# Mutating an antibody Fv against a HicB family antitoxin

The target was a type II toxin-antitoxin system HicB family antitoxin from Euryarchaeota.

Target sequence (residues written without a prefix): MPEVLLNLKIEKLEEGGYLATSEELQGLVAQGRTIAETLEIAQDVARKLIESYQEHGDPLPFDLSETEANTKYSVKIPVGVV

Starting Fv (heavy chain HC and light chain LC, each numbered sequentially): VH: QVQLQQSGPGLVKPSGTLSLTCAVSGASITSGYYWSWVRQSPGRGLEWIGGISYSGSTNYSPSLKSRVTMSVDQPKNQFSLHLTSVTAADTAVYYCARLDNIDAYWGQGTLVTVSS VL: DIQLTQSPSSLSVSVGDRVTITCRASQAKVSYFAWYQQKPGKAPKLLLYAANNLQSGVPSRFSGSGSGTDFTLTISSLQPEDFATYYCQHWYRLFFFGGGTKVEIK

The predicted pose of the binder on its target:
């Protein structure tokens, strides 16, 4: 199953919680209580937007990335601690 | 199919509290994205009042936030609006809505009149 | 806070006319933008989501364009059922609606 990698901008809100947006996928707005929840919502929203674009026959607003062998990624993950 | 059904009184006295409830069917309120209240009066057009995020957090319009509270009743699959200290300026048609990224679902609307 | 300036506030037009409605956001970037149609006595109806994507069941004579601060709704050839009020909507953290554009028969 192919995956699309999207760059997200995540903002910590003054009132608490987090907001995710994407310059690559117009219409992606997601808000959650933690970074982890916000990423989960953003992933679901992105999938729905891409599916809707495809259903309507619209071109995707970004090109799919192809990963070459031995490509390395460096990512940060949110970890909940007591 | 997601459906929104509104209930609540259509007449409220000045300085009283406007209270409306939205019953959701066809989906769980906890699996929905953004549950909102929107009102419409002749002088204001459509005005977003506030909403409950997917996470259960509330966001309110800055102009109304001092008078607005919203809540979710998960067992009943409902969410509610309370607007305090009402005046004639709060007379409007009130809609509940789910406003997400690719869809919008609206309740039937409730005319609320603020009058002695 | 983002303010939306929608223009014109009303139009008097004929069936078959091309209609253009504009919406300007007060900040240079808008994360989510949509257009709604509302007929008297009815709830608003989503026409376009994510700026220029037609909702299911919306005729192809409707189109949207724009990015950044300036957004446009176009009806290429107005039909009798298109007489309505149109609203733009922005969403980032909060939801904002434009003031509306009433499209009336000439």
């Amino acid at each position: 199953m192919p995956e699309v990698l999207l760059n997200l901008k995540i903002e910590k809100l003054e009132e608490g919680g987090y907001l995710a947006t994407s310059e690559e996928l117009q219409g992606l707005v997601a808000q959650g209580r933690t970074i982890a929840e916000t990423l989960e919502i953003a992933q679901d929203v992105a999938r729905k937007l891409i599916e809707s674009y495809q259903e309507h026959g619209d071109p995707l607003p970004f090109d799919l990335s192809e990963t070459e062998a031995n490509t390395k990624y460096s990512v940060k993950i949110p970890v909940g601690v007591v | 199919q997601v459906q929104l059904q509104q209930s609540g009184p259509g007449l409220v006295k000045p300085s009283g509290t406007l209270s409306l409830t939205c019953a959701v069917s066809g989906a769980s309120i906890t699996s929905g994205y953004y549950w909102s209240w929107v009102r419409q009066s002749p002088g204001r057009g459509l005005e977003w009042i506030g909403g409950i995020s997917y996470s259960g957090s509330t966001n309110y319009s800055p102009s109304l936030k001092s008078r607005v509270t919203m809540s979710v009743d998960q067992p009943k699959n409902q969410f509610s609006l309370h607007l305090t200290s009402v005046t004639a300026a709060d007379t409007a048609v009130y809609y509940c809505a789910r406003l997400d990224n690719i869809d919008a679902y609206w309740g039937q609307g409730t005319l609320v009149t603020v009058s002695s | 806070d983002i303010q939306l300036t929608q223009s014109p506030s009303s139009l008097s037009v004929s069936v078959g006319d091309r209609v253009t409605i504009t919406c300007r956001a007060s900040q240079a970037k808008v994360s989510y933008f949509a257009w709604y149609q509302q007929k008297p006595g009815k709830a608003p109806k989503l026409l376009l989501y994510a700026a220029n994507n037609l909702q299911s069941g919306v005729p192809s004579r409707f189109s949207g364009s724009g990015s950044g601060t300036d957004f446009t709704l176009t009806i290429s050839s107005l039909q009798p059922e298109d007489f309505a009020t149109y609203y733009c909507q922005h969403w980032y953290r909060l939801f904002f609606f434009g003031g509306g554009t009433k499209v009336e028969i000439k």

Nothing here was measured: the structures were predicted, and each effect on binding was a computational judgment of the modelled interface.

## HC N59Y, HC N101W and LC A50H

When these mutations were introduced, the predicted complex was weaker than the starting one. HC N101 had hydrogen-bonded to the backbone of G27 and V29. Tryptophan added packing on V29 and I41 but kept only the V29 bond, and neighboring HC I102 lost L49. HC Y59 settled against Q31, and LC H50 bonded to the backbone of Q26 and G27. Tryptophan may have been too bulky, though its effect was not isolated. The starting Fv remained the current lead.

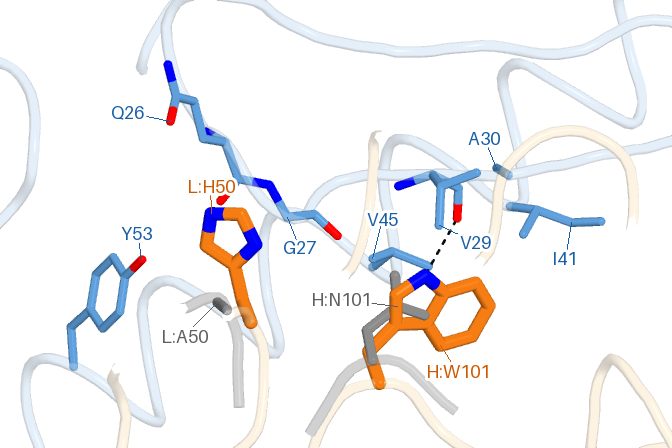
HC N101W and LC A50H, with old side chains in gray, new ones in orange, and target residues including Q26, G27, V29 and V45 in blue. Here and below, any dashes link polar atoms that lie close in one sampled model; the text counts only contacts that most of the models share.

## HC I102V and LC Y49R

Against the target, this mutant was predicted to outperform the current lead, and replaced it. The smaller HC V102 kept L49 and traded S52 for K48, while HC Y33 gained V45. LC R49 retained the tyrosine's hydrogen bond to S52 but lost its H56 bond and its packing along the helix. These contacts did not clearly explain the gain.

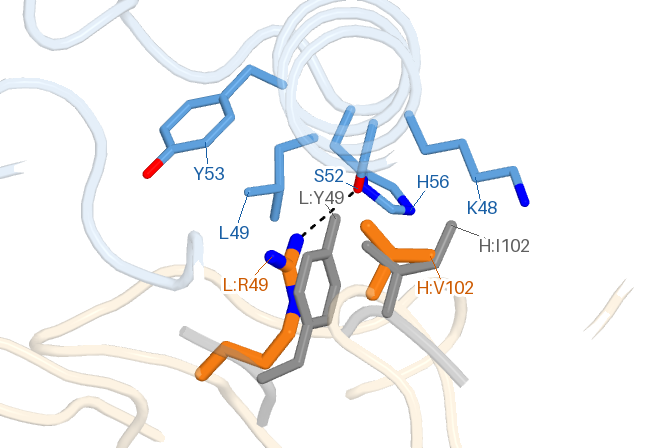
LC Y49R and HC I102V beside target K48, L49, S52, Y53 and H56.

## HC S57I

HC S57I was expected to improve binding and was carried forward. Serine had only grazed R33, whereas isoleucine lay across Q31, G32 and R33. Covering the end of this strand with a larger nonpolar side chain probably outweighed losing the HC Y34 bond to the Q31 backbone and the LC R93 packing on E15.

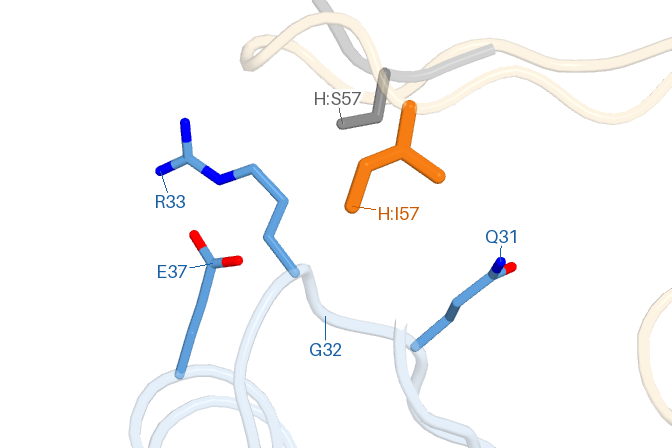
HC S57I with target Q31, G32, R33 and E37.

## LC A50E, N53S and R93S

With these mutations, the modelled complex was far weaker than the current lead's, so they were dropped. LC R93 had packed against L13 and formed a salt bridge with E15; serine reached only L19. LC S53 kept the D58 hydrogen bond but lost Y53, while LC E50 gained contacts with Q26 and G27. Removing a positive charge and adding a negative one plausibly suited this acidic target poorly.

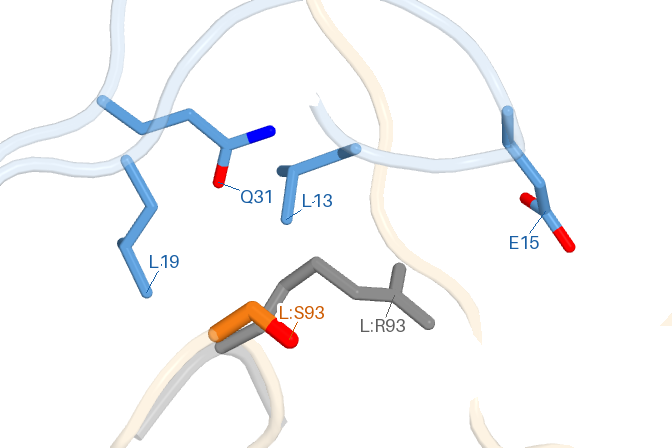
LC R93S with target L13, E15, L19 and Q31.

## HC S55Q and V102Q

This mutant performed worse than the current lead in the prediction and was set aside. HC Q55, like the serine, hardly met the target. HC Q102 left the valine's site on K48 and L49 for S52 and Y53, and HC N101 lost its V29 bond and V45 packing. The longer, polar side chain may have displaced the loop, at a cost that a new salt bridge from LC R49 to D58 did not repay.

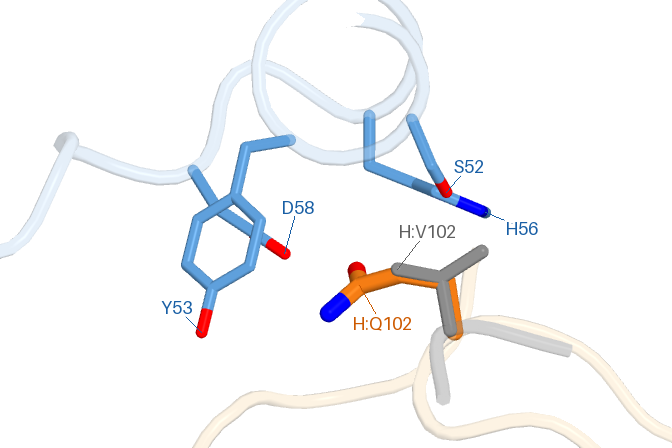
HC V102Q near target S52, Y53, H56 and D58, with the old binder overlaid on the new pose.

## LC S56T and Y92G

This pair was expected to leave binding about as it was, and was not kept. LC T56 preserved the serine's hydrogen bond to H56. LC G92 gave up the tyrosine's E11 bond and its packing on L19 and T21, suggesting that the ring contributed little, unless the threonine compensated.

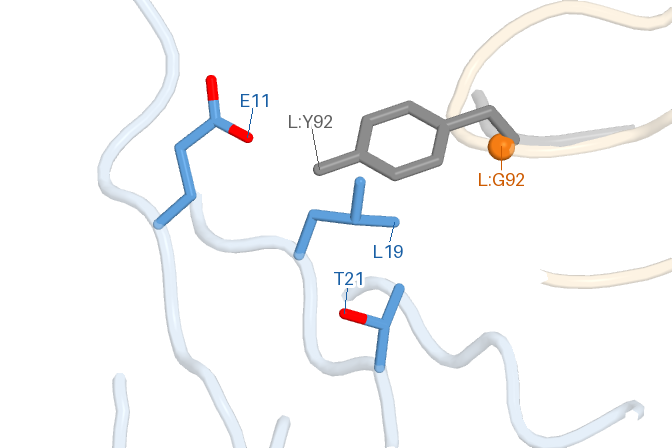
LC Y92G with target E11, L19 and T21.

## LC N53K and W91R

When these went in, the predicted complex was much weaker, and the current lead stood. LC W91 had rested on V29, but arginine found no stable partner. LC K53 lay against Y53 and D58 without the asparagine's hydrogen bond or a salt bridge. Uncovering hydrophobic V29 was a likely cost, although either mutation could have contributed.

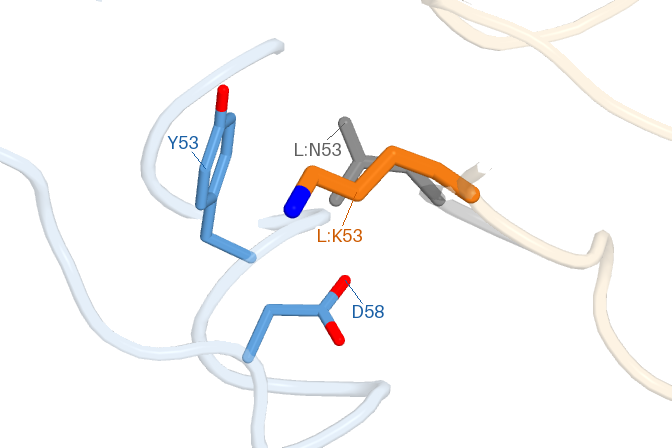
LC N53K with target Y53 and D58.

## LC Y32D

The LC Y32D form was predicted to bind far worse than the current lead and was discarded. Both side chains contacted G27, but a glycine leaves backbone exposed, which an aromatic ring probably covers better than a small carboxylate that prefers water. Nearby, LC R49 lost its S52 hydrogen bond, and LC N53 switched from D58 to S52.

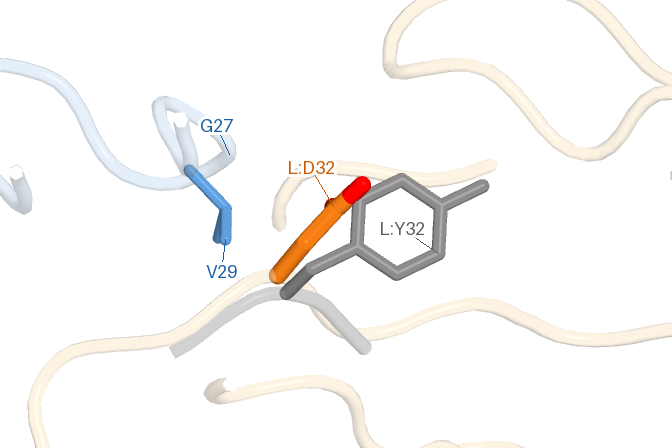
LC Y32D with target G27 and V29.

## HC N59S and LC V30I

These mutations were expected to weaken binding and were left behind. HC N59 had hydrogen-bonded to Q31, which the shorter serine scarcely reached, and HC I57 lost Q31 too. LC I30 gained packing on E23, and HC Y34 regained its Q31 backbone bond, but apparently neither made up for those losses.

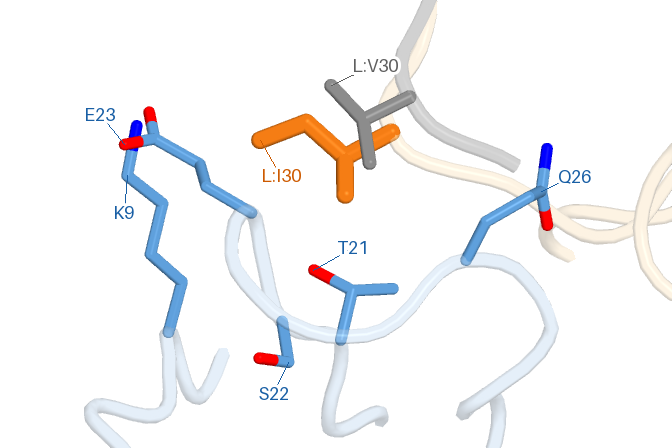
LC V30I with target T21, S22, E23 and Q26.

## HC Y34N, LC N53L and LC Y92R

With this combination, the computed complex was tighter, and the mutant became the current lead. LC R92 replaced a hydrogen bond to E11 with a salt bridge and still rested on L19. LC L53 gave up the D58 hydrogen bond but packed against Y53 and D58. HC Y34N removed only a marginal Q31 contact, while HC S55 gained bonds to R33. The new charge pair was an appealing explanation, but no mutant tested it alone.

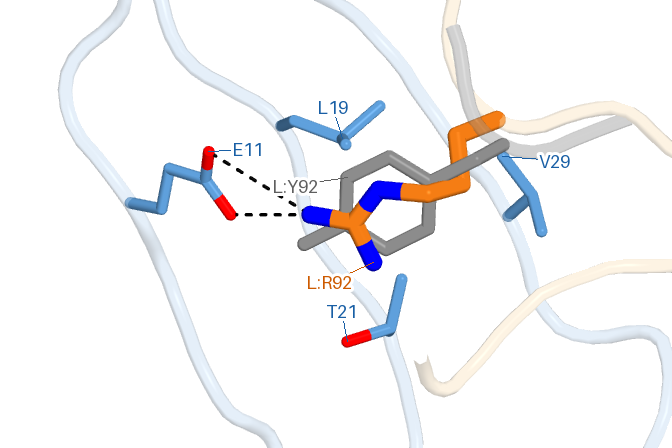
LC Y92R with target E11, L19, T21 and V29.

## LC R49N, A50H and R92F

Against the target, this mutant was predicted to fall short of the current lead, which was retained. By now LC R49 bonded to S52 and H56 and paired with D58; asparagine held none of these. LC F92 covered L19 and T21 but forfeited the E11 salt bridge. Losing two charge pairs probably outweighed the new packing of LC H50 on G27 and L49.

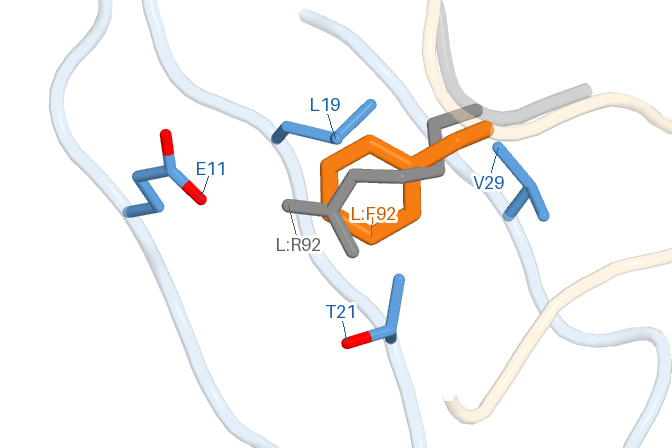
LC R92F with target E11, L19, T21 and V29.

## HC S55G, HC V102I and LC A50G

This set was expected to weaken binding greatly and was rejected. HC G55 lost the serine's bonds to R33, and HC I102 kept K48 and L49 but not S52. LC G50, like alanine, only brushed Q26, while LC R49 lost part of its hold on S52 and H56. The two glycines may also have loosened their loops.

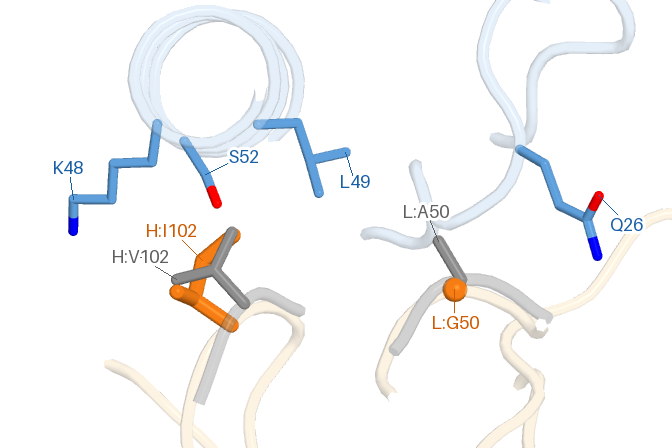
HC V102I and LC A50G with target Q26, K48, L49 and S52.

## LC W91L

When LC W91L was introduced, predicted binding was essentially unchanged, and tryptophan stayed. Leucine still covered V29, suggesting that a nonpolar side chain sufficed. HC N101 lost contacts with V29, V45 and L49, perhaps offset by new backbone hydrogen bonds from LC S31 to G27 and LC F33 to Q26.

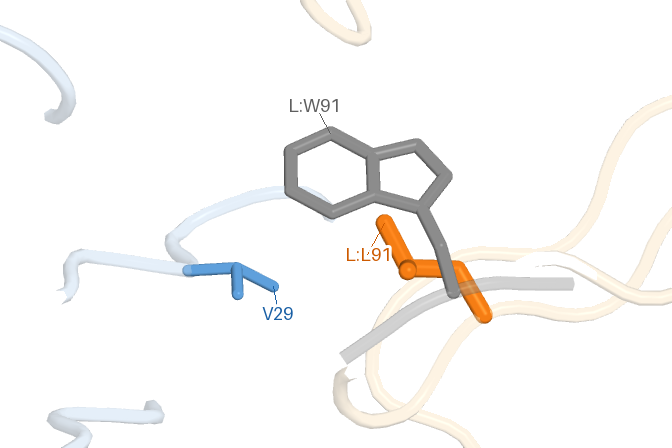
LC W91L with target V29.

## LC S31T

The LC S31T form fared worse than the current lead in the model and was not adopted. Serine had bonded to Q26 through its backbone; threonine instead leaned on T21 and V29. LC V30 lost T21, LC R49 lost its H56 packing, and HC S55 lost one R33 bond, so the added methyl may have nudged the pose.

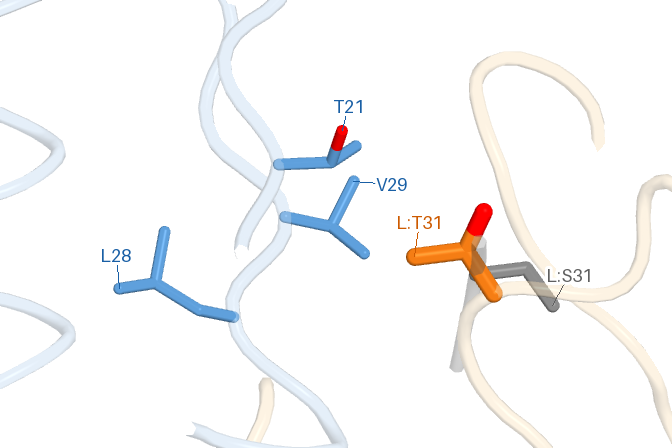
LC S31T with target T21, L28 and V29.

## LC R93F

LC R93F was expected to leave binding much the same, so arginine remained. Phenylalanine kept L13 but lost Q31 and the E15 salt bridge, while LC Y32 gained V29. That salt bridge therefore seemed dispensable when a large side chain still covered L13, as the earlier serine had not.

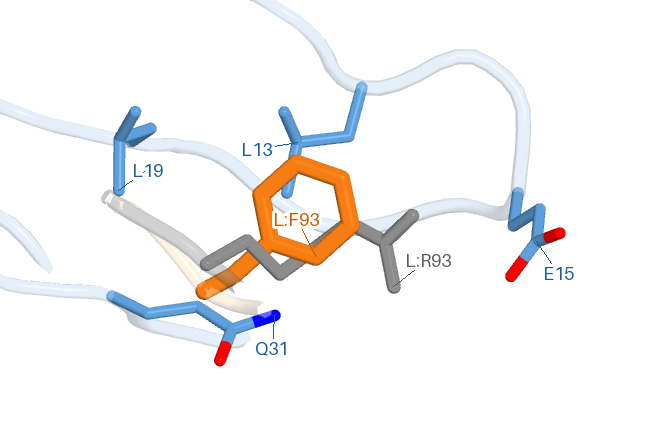
LC R93F with target L13, E15, L19 and Q31.

## HC Y34N, S57I and I102V with LC Y49R, N53L and Y92R

The best design carried these six mutations. It was predicted to bind far better than the starting Fv, with a confidently modelled interface.

Final sequence: VH: QVQLQQSGPGLVKPSGTLSLTCAVSGASITSGYNWSWVRQSPGRGLEWIGGISYSGITNYSPSLKSRVTMSVDQPKNQFSLHLTSVTAADTAVYYCARLDNVDAYWGQGTLVTVSS VL: DIQLTQSPSSLSVSVGDRVTITCRASQAKVSYFAWYQQKPGKAPKLLLRAANLLQSGVPSRFSGSGSGTDFTLTISSLQPEDFATYYCQHWRRLFFFGGGTKVEIK

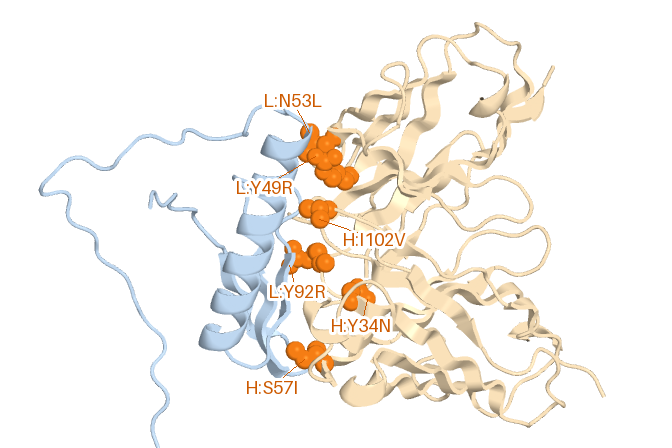
The whole final complex, with the target in pale blue, the binder in pale orange and the mutated side chains as orange spheres.

The predictions favored nonpolar cover along the target's G27 to R33 stretch: tyrosine at LC 32, tryptophan or leucine at LC 91, and isoleucine at HC 57. Hydrogen bonds accompanied it, from HC N101 to the backbone, HC N59 to Q31 and HC S55 to R33. Along the helix, the preferred design used HC Y33, a compact HC V102 and LC L53. Arginines at LC 49 and LC 92 met D58 and E11, though each arrived alongside other mutations, and LC 93 accepted either arginine or phenylalanine over L13.

The predictions most directly disfavored aspartate at LC 32 and threonine at LC 31. Less certainly, the combined mutants argued against charge at LC 91, bulk at HC 101, glutamine at HC 102, glycines at HC 55 and LC 50, and making the light chain's binding face less positive.